# Designing a minibinder against a DUF6916 protein

Our target is a DUF6916 domain-containing protein from Alphaproteobacteria.

Target sequence: MSDSLVFLTLEDFMPFVGREVLVDATPQPLAIRLDSAVPVIDTGLGQRTPFTLTFSTPWTTLLTEAHYPIQVGKQVAVIHLIPTQTAPGPRRFYHAVFN

Starting binder: SNARVLQLKPKKASKKNKKEAELFKKVLKKFDGVTDEEIKNGTIEVYEADGTPYYALFVDGMPWEMESSKTIKKLLAQ

A model of the two together, with the target as the first chain:
């Protein structure tokens, strides 16, 4: 489950869909692409509508499963990225869940 | 935090890499459901990250599957 220093909603990510965002990574910051932000069916019991994000990198860049500090506009979110199984292609995809 | 980024760099296959690529084919068939025809029509390319060899199957110019030398050995030692 992804954690953040700031409470974020689906609407905070929507402006960045189709754009690159910076990951605070070693040895240097890395740009990754936010490919989608979609809501999950909501029971109405939480404080926000749950949603998922998909990110991607070039095929030769591999992020292992971990929590990554990612700059989203003027905010930093610590996002748990999980590599996904994808169809063959030039990019690797990663899933993040916000409940 | 265990945030890790690996940059896979193409590598010219050594004799050892060619042997490990044959082991990778066994992994593809046993664990990933890749057929003999798909392997025959594809190519296996060698990469390296942090001193560890990685083997990737390309079919029609697209990367399909990849495994490190360490994982290949672990899976086949069972």

Every structure and binding effect we discuss is computed, not measured.

## Phe58 to Tyr, Pro63 to Lys, Met66 to Thr

We begin by mutating three binder residues that all lean on the target's Trp59. Pro63 also meets the target's Gly89, and Met66 its Arg92. This variant of the incumbent, our best design so far, is predicted to be a weaker binder. It has no reliable docked position, though disturbing so much around one tryptophan is a plausible cause.

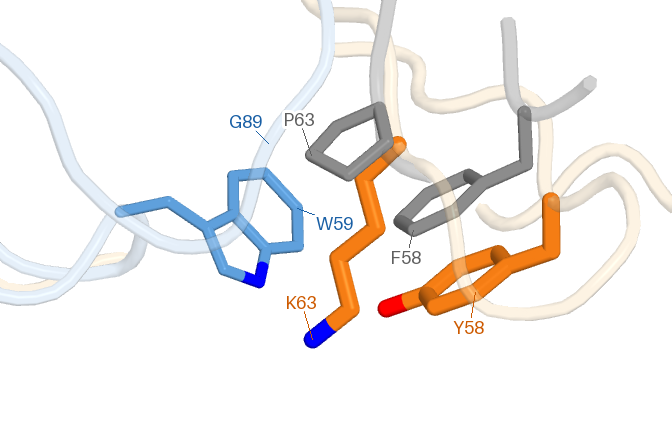
Pro63 to Lys and Phe58 to Tyr near the target's Trp59 and Gly89, with old side chains gray, new ones orange and target residues blue. Throughout, dashed lines are the polar contacts of just the one model drawn; the text counts only contacts that most of the models share.

## Thr52 to Ile, Met62 to Lys

Thr52 has no lasting contact with the target, while Met62 lies against the target's Pro88, Gly89 and Pro90. With these mutations in place, the binder is predicted to underperform the incumbent. Its placement is uncertain, but that loop offers no charged partner for a lysine, which may be the difficulty.

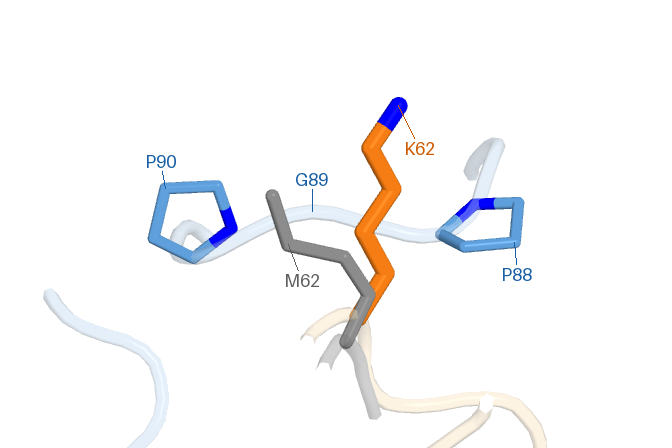
Met62 to Lys beside the target's Pro88, Gly89 and Pro90.

## Ser1 to Val, Tyr47 to Trp, Trp64 to Met

Ser1 grazes the target's His67, Tyr47 rests on its Trp59, and Trp64 covers its Pro88. For this variant, the computed strength of binding shrinks, and no dependable complex emerges. Aromatic rings stack well on proline, so losing Trp64 is one suspect among the three changes.

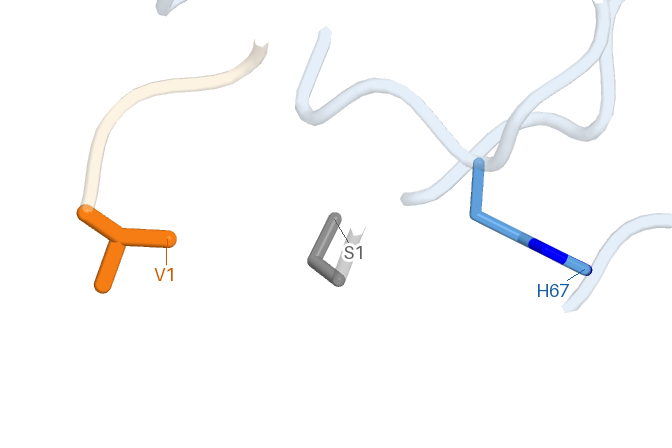
Ser1 to Val near the target's His67, with the variant laid onto the earlier design's pose.

## Asn2 to Lys, Pro63 to Val

Asn2 only brushes the target's Thr64 and Ala66, whereas Pro63 sits against its Trp59 and Gly89. Predicted affinity here is severely compromised, and the binding geometry is unresolved. Valine is nonpolar too, so perhaps what matters is proline's ring and its constraint on the backbone, although Lys2 could also contribute.

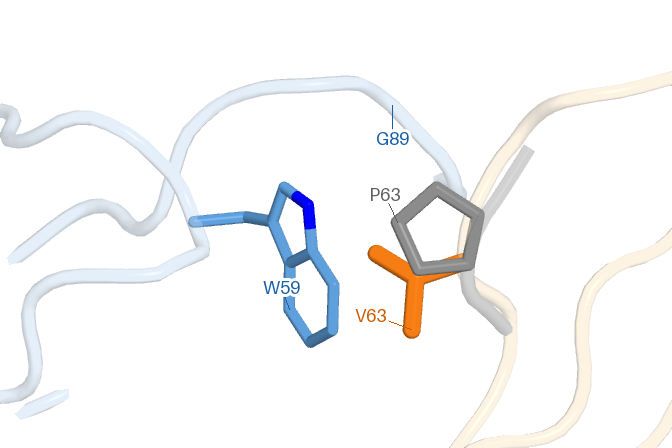
Pro63 to Val beside the target's Trp59 and Gly89.

## Leu6 to Met, Tyr47 to Arg

Leu6, in the binder's first strand, meets the target's Leu62 through both backbone hydrogen bonding and packing. Tyr47 rests on the target's Trp59. Judged against the incumbent, this pair confers diminished binding in the prediction. We have no trustworthy contacts to inspect, but longer, more flexible side chains may fit these surfaces less snugly.

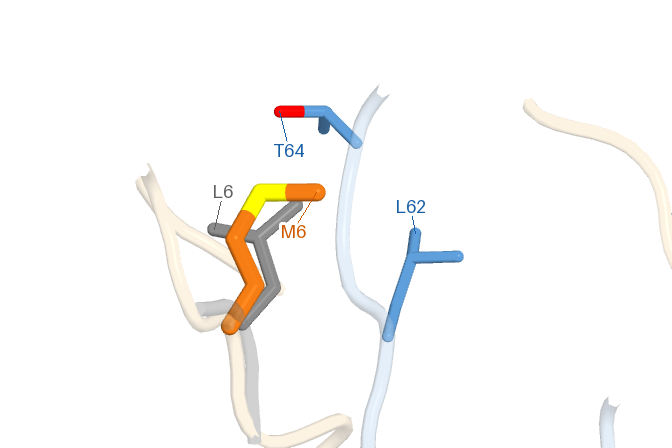
Leu6 to Met near the target's Leu62 and Thr64.

## Leu6 to Ile, Met66 to Ser

Again we mutate Leu6, the partner of the target's Leu62, now together with Met66, which lies against the target's Trp59 and Arg92 from the binder's fourth strand. This variant is predicted to be a much stronger binder, and it becomes the incumbent.

Ile6 keeps leucine's contacts, and its branched shape generally suits a strand. Ser66 still touches Trp59 and now hydrogen-bonds to Arg92. Nearby, the binder's Trp64 gains a hydrogen bond to the backbone of the target's Thr86 and contact with its Ala87. The smaller serine may let this strand settle closer, but we cannot divide the credit between the mutations.

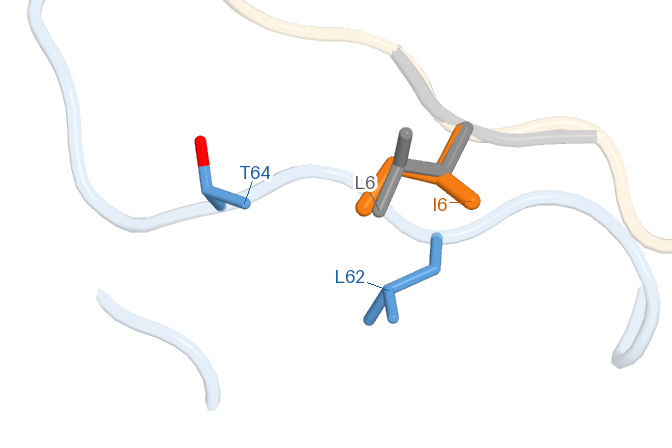
Leu6 to Ile near the target's Leu62 and Thr64.

## Ile6 to Lys, Pro63 to Asp

Ile6 pairs with the target's Leu62. Pro63 touches the target's Trp59 and Gly89, and in this incumbent it also bonds to Gly89 backbone to backbone. With both mutations in place, the binder is expected to fall far short of the incumbent. No convincing arrangement is found, perhaps because each puts a charge against a largely nonpolar surface.

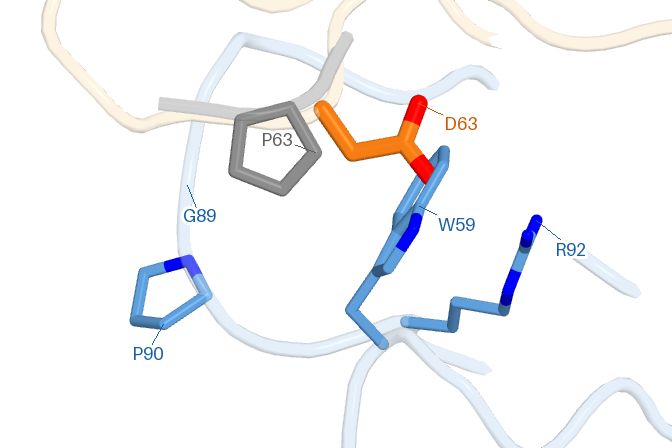
Pro63 to Asp, laid onto the earlier design's pose, near the target's Trp59, Gly89, Pro90 and Arg92.

## Ala3 to Glu, Phe58 to Val

Ala3 nestles against the target's Tyr68, while Phe58 has no steady target contact in this incumbent. The predicted strength of binding shrinks sharply, and the docking is unreliable. Glutamate may sit poorly against the aromatic ring, or the smaller valine may weaken the binder's own packing.

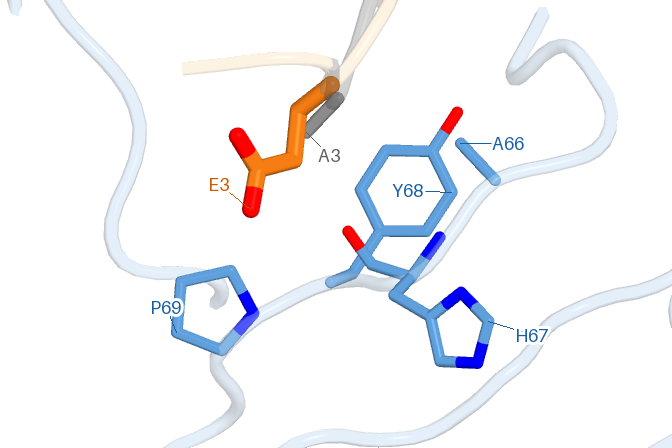
Ala3 to Glu near the target's Ala66, His67, Tyr68 and Pro69.

## Leu8 to Arg, Ala56 to Ser

Leu8 touches the target's Thr60 and hydrogen-bonds to it through the backbone. Ala56, in the third strand, touches the target's Trp59. Computed affinity is badly compromised, with no credible bound structure. Both mutations add polarity near the tryptophan, and arginine might also be repelled by the target's Arg92.

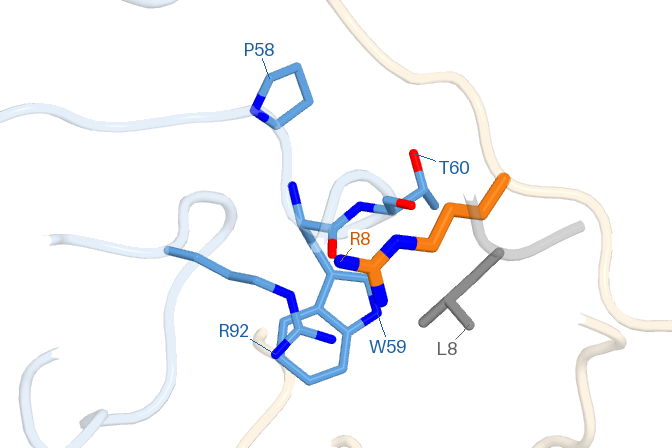
Leu8 to Arg, laid onto the earlier design's pose, near the target's Pro58, Trp59, Thr60 and Arg92.

## Arg4 to Tyr, Met62 to Asn, Pro63 to Thr

Arg4 touches the target's Thr64, and its backbone hydrogen-bonds to both Thr64 and Tyr68. Met62 and Pro63 together cover the target's loop from Pro88 to Pro90. Against the incumbent, this trio confers greatly diminished predicted binding. We cannot place the binder with confidence, but polar replacements facing that proline-rich loop are a reasonable suspect.

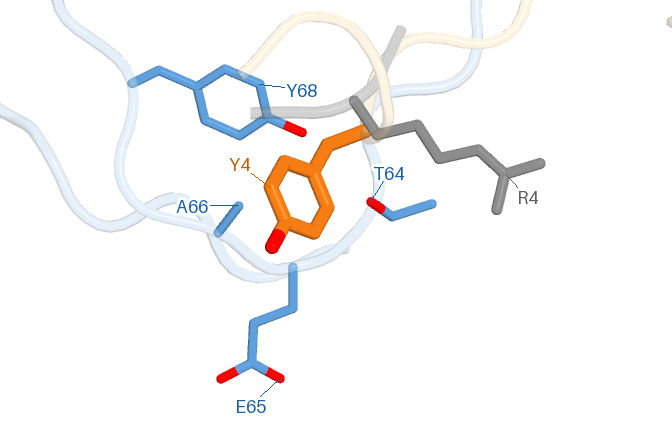
Arg4 to Tyr near the target's Thr64, Glu65, Ala66 and Tyr68.

## Arg4 to Asn, Tyr47 to Trp

Arg4 holds the target's Thr64 and Tyr68 mainly through its backbone, and Tyr47, in the second strand, now only skims the target's Trp59 and Thr60. This variant is modelled as a far stronger binder and takes over as the incumbent.

Asn4 keeps the backbone bonds, adds a side-chain hydrogen bond to Thr64, and fits against the target's Ala66 and Tyr68. The binder's Ala3 lets go of Tyr68, while the backbone of its Asn2 bonds to the target's Thr26. Trp47 makes firm contact with Trp59 and Thr60, presumably helped by its larger ring. Recall that Trp47 also appeared in a design with weaker predicted binding, so its companions seem to matter.

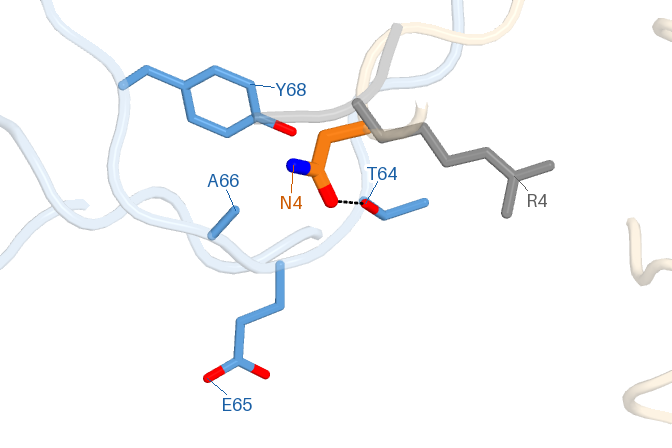
Arg4 to Asn near the target's Thr64, Glu65, Ala66 and Tyr68.

## Ser1 to Glu, Leu8 to Phe

Ser1 grazes the target's Thr26. Leu8 now lies against both Trp59 and Thr60 of the target, with its backbone bond to Thr60. With these mutations, the binder is predicted to underperform the incumbent by a wide margin.

Glu1 still just grazes Thr26, and Phe8 keeps Thr60 but loses Trp59. The binder's Pro63 gains contact with the target's Pro90, yet its Asn2, Val5 and Ser66 lose their links to the target's Thr26, Leu63 and Arg92, respectively. The bulky ring may be nudging the whole interface out of place.

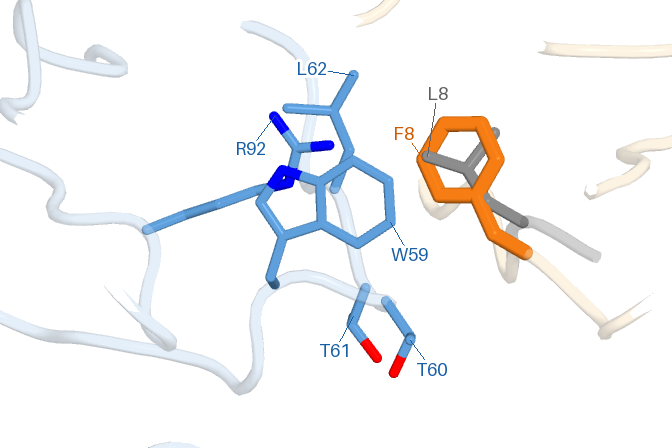
Leu8 to Phe among the target's Trp59, Thr60, Thr61, Leu62 and Arg92.

## Leu8 to Val, Tyr54 to Glu

Now Leu8, still beside the target's Trp59 and Thr60, gets a shorter replacement. Tyr54 makes only glancing contact with the target's Leu62. Binding strength falls steeply in the prediction, and no well-defined complex forms. Valine may lack leucine's reach, or glutamate may disturb the binder's sheet.

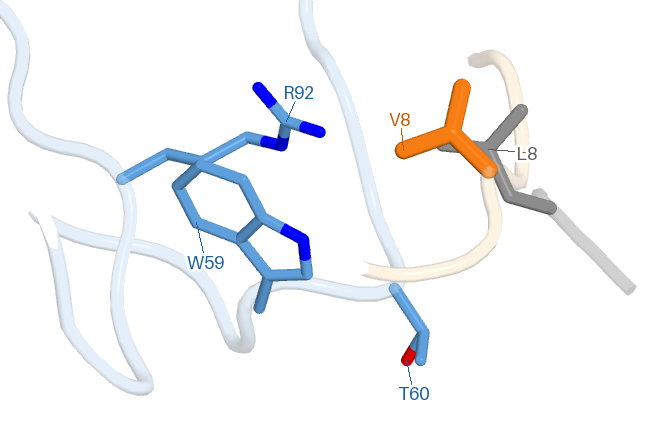
Leu8 to Val near the target's Trp59, Thr60 and Arg92.

## Pro53 to Thr, Met62 to Leu, Lys70 to Glu

Neither Pro53 nor Lys70, in the third helix, makes steady contact with the target. Met62 spans the target's Pro88, Gly89 and Pro90. Predicted affinity is heavily compromised.

Thr53 and Glu70 remain clear of the target, and Leu62 merely brushes Pro90. The binder's Trp64 loses the target's Ala87, though its Asn2 gains a hydrogen bond to the target's Thr26 backbone. The grip on the loop seems looser, but we cannot tell whether leucine or the other mutations cause that.

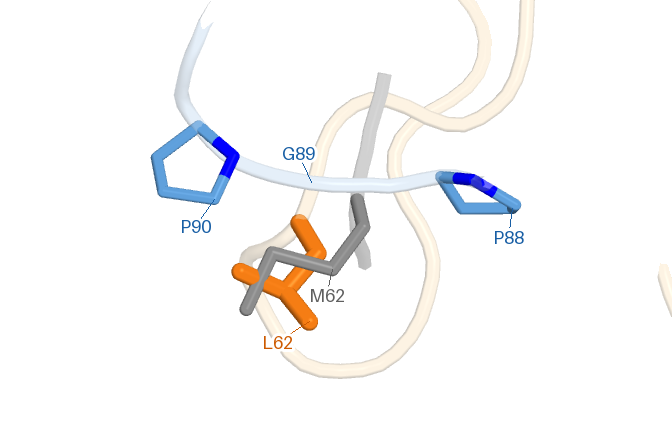
Met62 to Leu beside the target's Pro88, Gly89 and Pro90.

## Leu8 to Val, Ala56 to Ile, Phe58 to Trp

All three binder residues touch the target's Trp59 in this incumbent, and Leu8 also holds its Thr60. Together, the mutations confer much poorer computed binding, and the binder's position is uncertain. Enlarging two neighbours of Trp59 while shortening another probably spoils the fit around its ring.

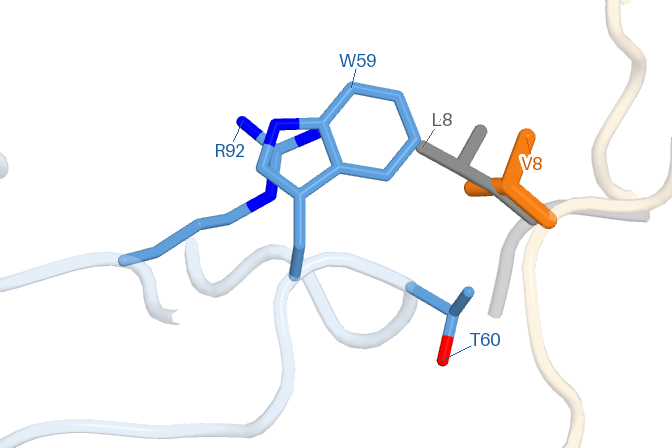
Leu8 to Val, laid onto the earlier design's pose, near the target's Trp59, Thr60 and Arg92.

## Asp32 to Leu, Met62 to Leu, Thr71 to Glu

Asp32, in a loop, and Thr71, in the third helix, have no persistent target contacts. Met62 again spans the target's Pro88 to Pro90. This variant is predicted to be a stronger binder, and it becomes the incumbent.

Leu62 this time settles against Pro88 and Gly89. Leu32 lightly touches the target's Gln85, and Glu71 makes no steady contact. The binder's Ser1 and Trp64 gain backbone hydrogen bonds to the target's Thr26 and Trp59, respectively. Since Leu62 has appeared with opposite outcomes, the accompanying mutations probably matter, though their scant contacts don't explain how.

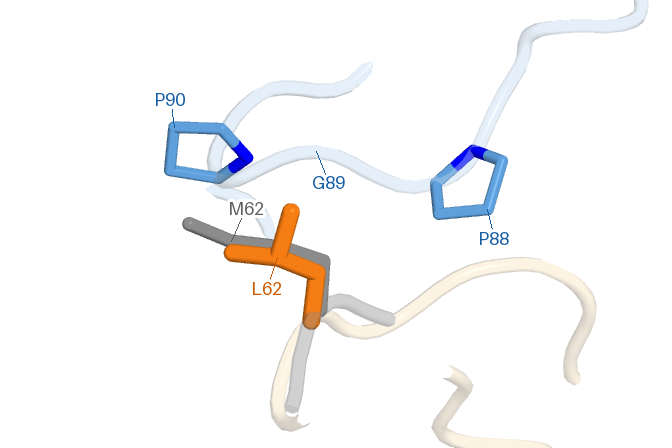
Met62 to Leu next to the target's Pro88, Gly89 and Pro90.

## Asn4 to Arg, Trp47 to Tyr, Leu62 to Met

These mutations restore three starting residues. Asn4 engages the target's Thr64, Ala66 and Tyr68, Trp47 its Trp59 and Thr60, and Leu62 its Pro88 and Gly89. With the reversions in place, the binder is expected to underperform the incumbent.

Arg4 retains only a backbone bond to Tyr68, Tyr47 loses Thr60, and the binder's Ser1 releases the target's Thr26. Met62 regains Pro90, apparently too little to compensate. That supports the three incumbent residues as a set.

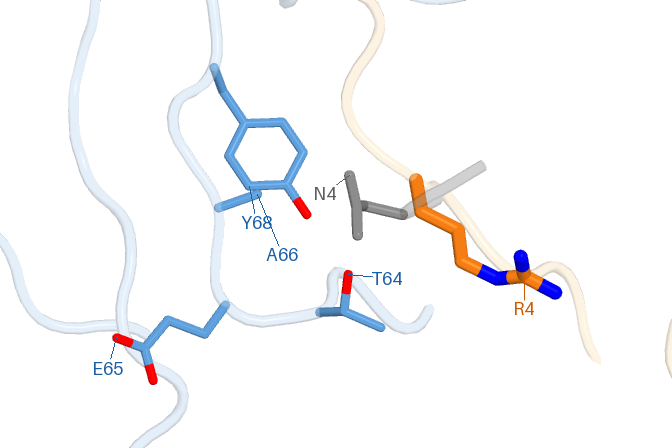
Asn4 to Arg near the target's Thr64, Glu65, Ala66 and Tyr68.

## What this target wants

Our best design carries Arg4 to Asn, Leu6 to Ile, Asp32 to Leu, Tyr47 to Trp, Met62 to Leu, Met66 to Ser and Thr71 to Glu. It is predicted to bind far better than the start, with a confidently modelled interface.

Final binder: SNANVIQLKPKKASKKNKKEAELFKKVLKKFLGVTDEEIKNGTIEVWEADGTPYYALFVDGLPWESESSKEIKKLLAQ

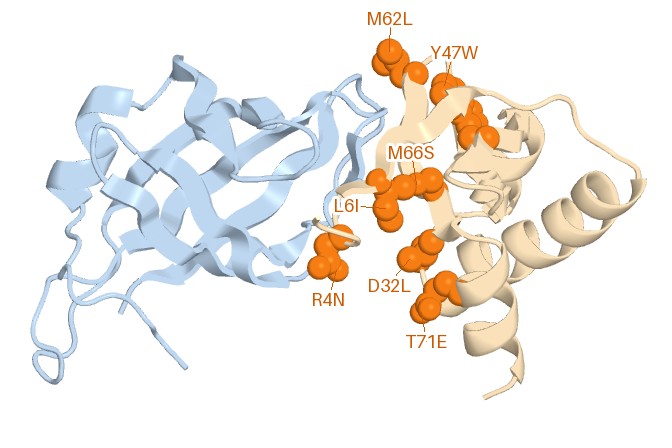
The final complex, with the target pale blue, the binder pale orange and side chains that differ from the start as orange spheres.

The predictions favor a binder strand paired with the target's Thr60 to Thr64. Along it, they favor a short, polar Asn4, nonpolar Val5 and Ile6 against the target's leucines, Gln7 bonding to its Thr61, and leucine at position 8.

Around the target's Trp59, they favor a large aromatic Trp47, a small Ala56, a rigid Pro63 and a small Ser66 that can hydrogen-bond to the target's Arg92. Over the target's loop from Thr86 to Pro90, they favor Trp64 and a nonpolar leucine or methionine at position 62.

They disfavor charges on these nonpolar contacts, crowding around Trp59, and replacing the binder's Leu8, Phe58 or Pro63. Because every design combines mutations, we should read these as preferences inferred from combinations, with no single residue's contribution isolated.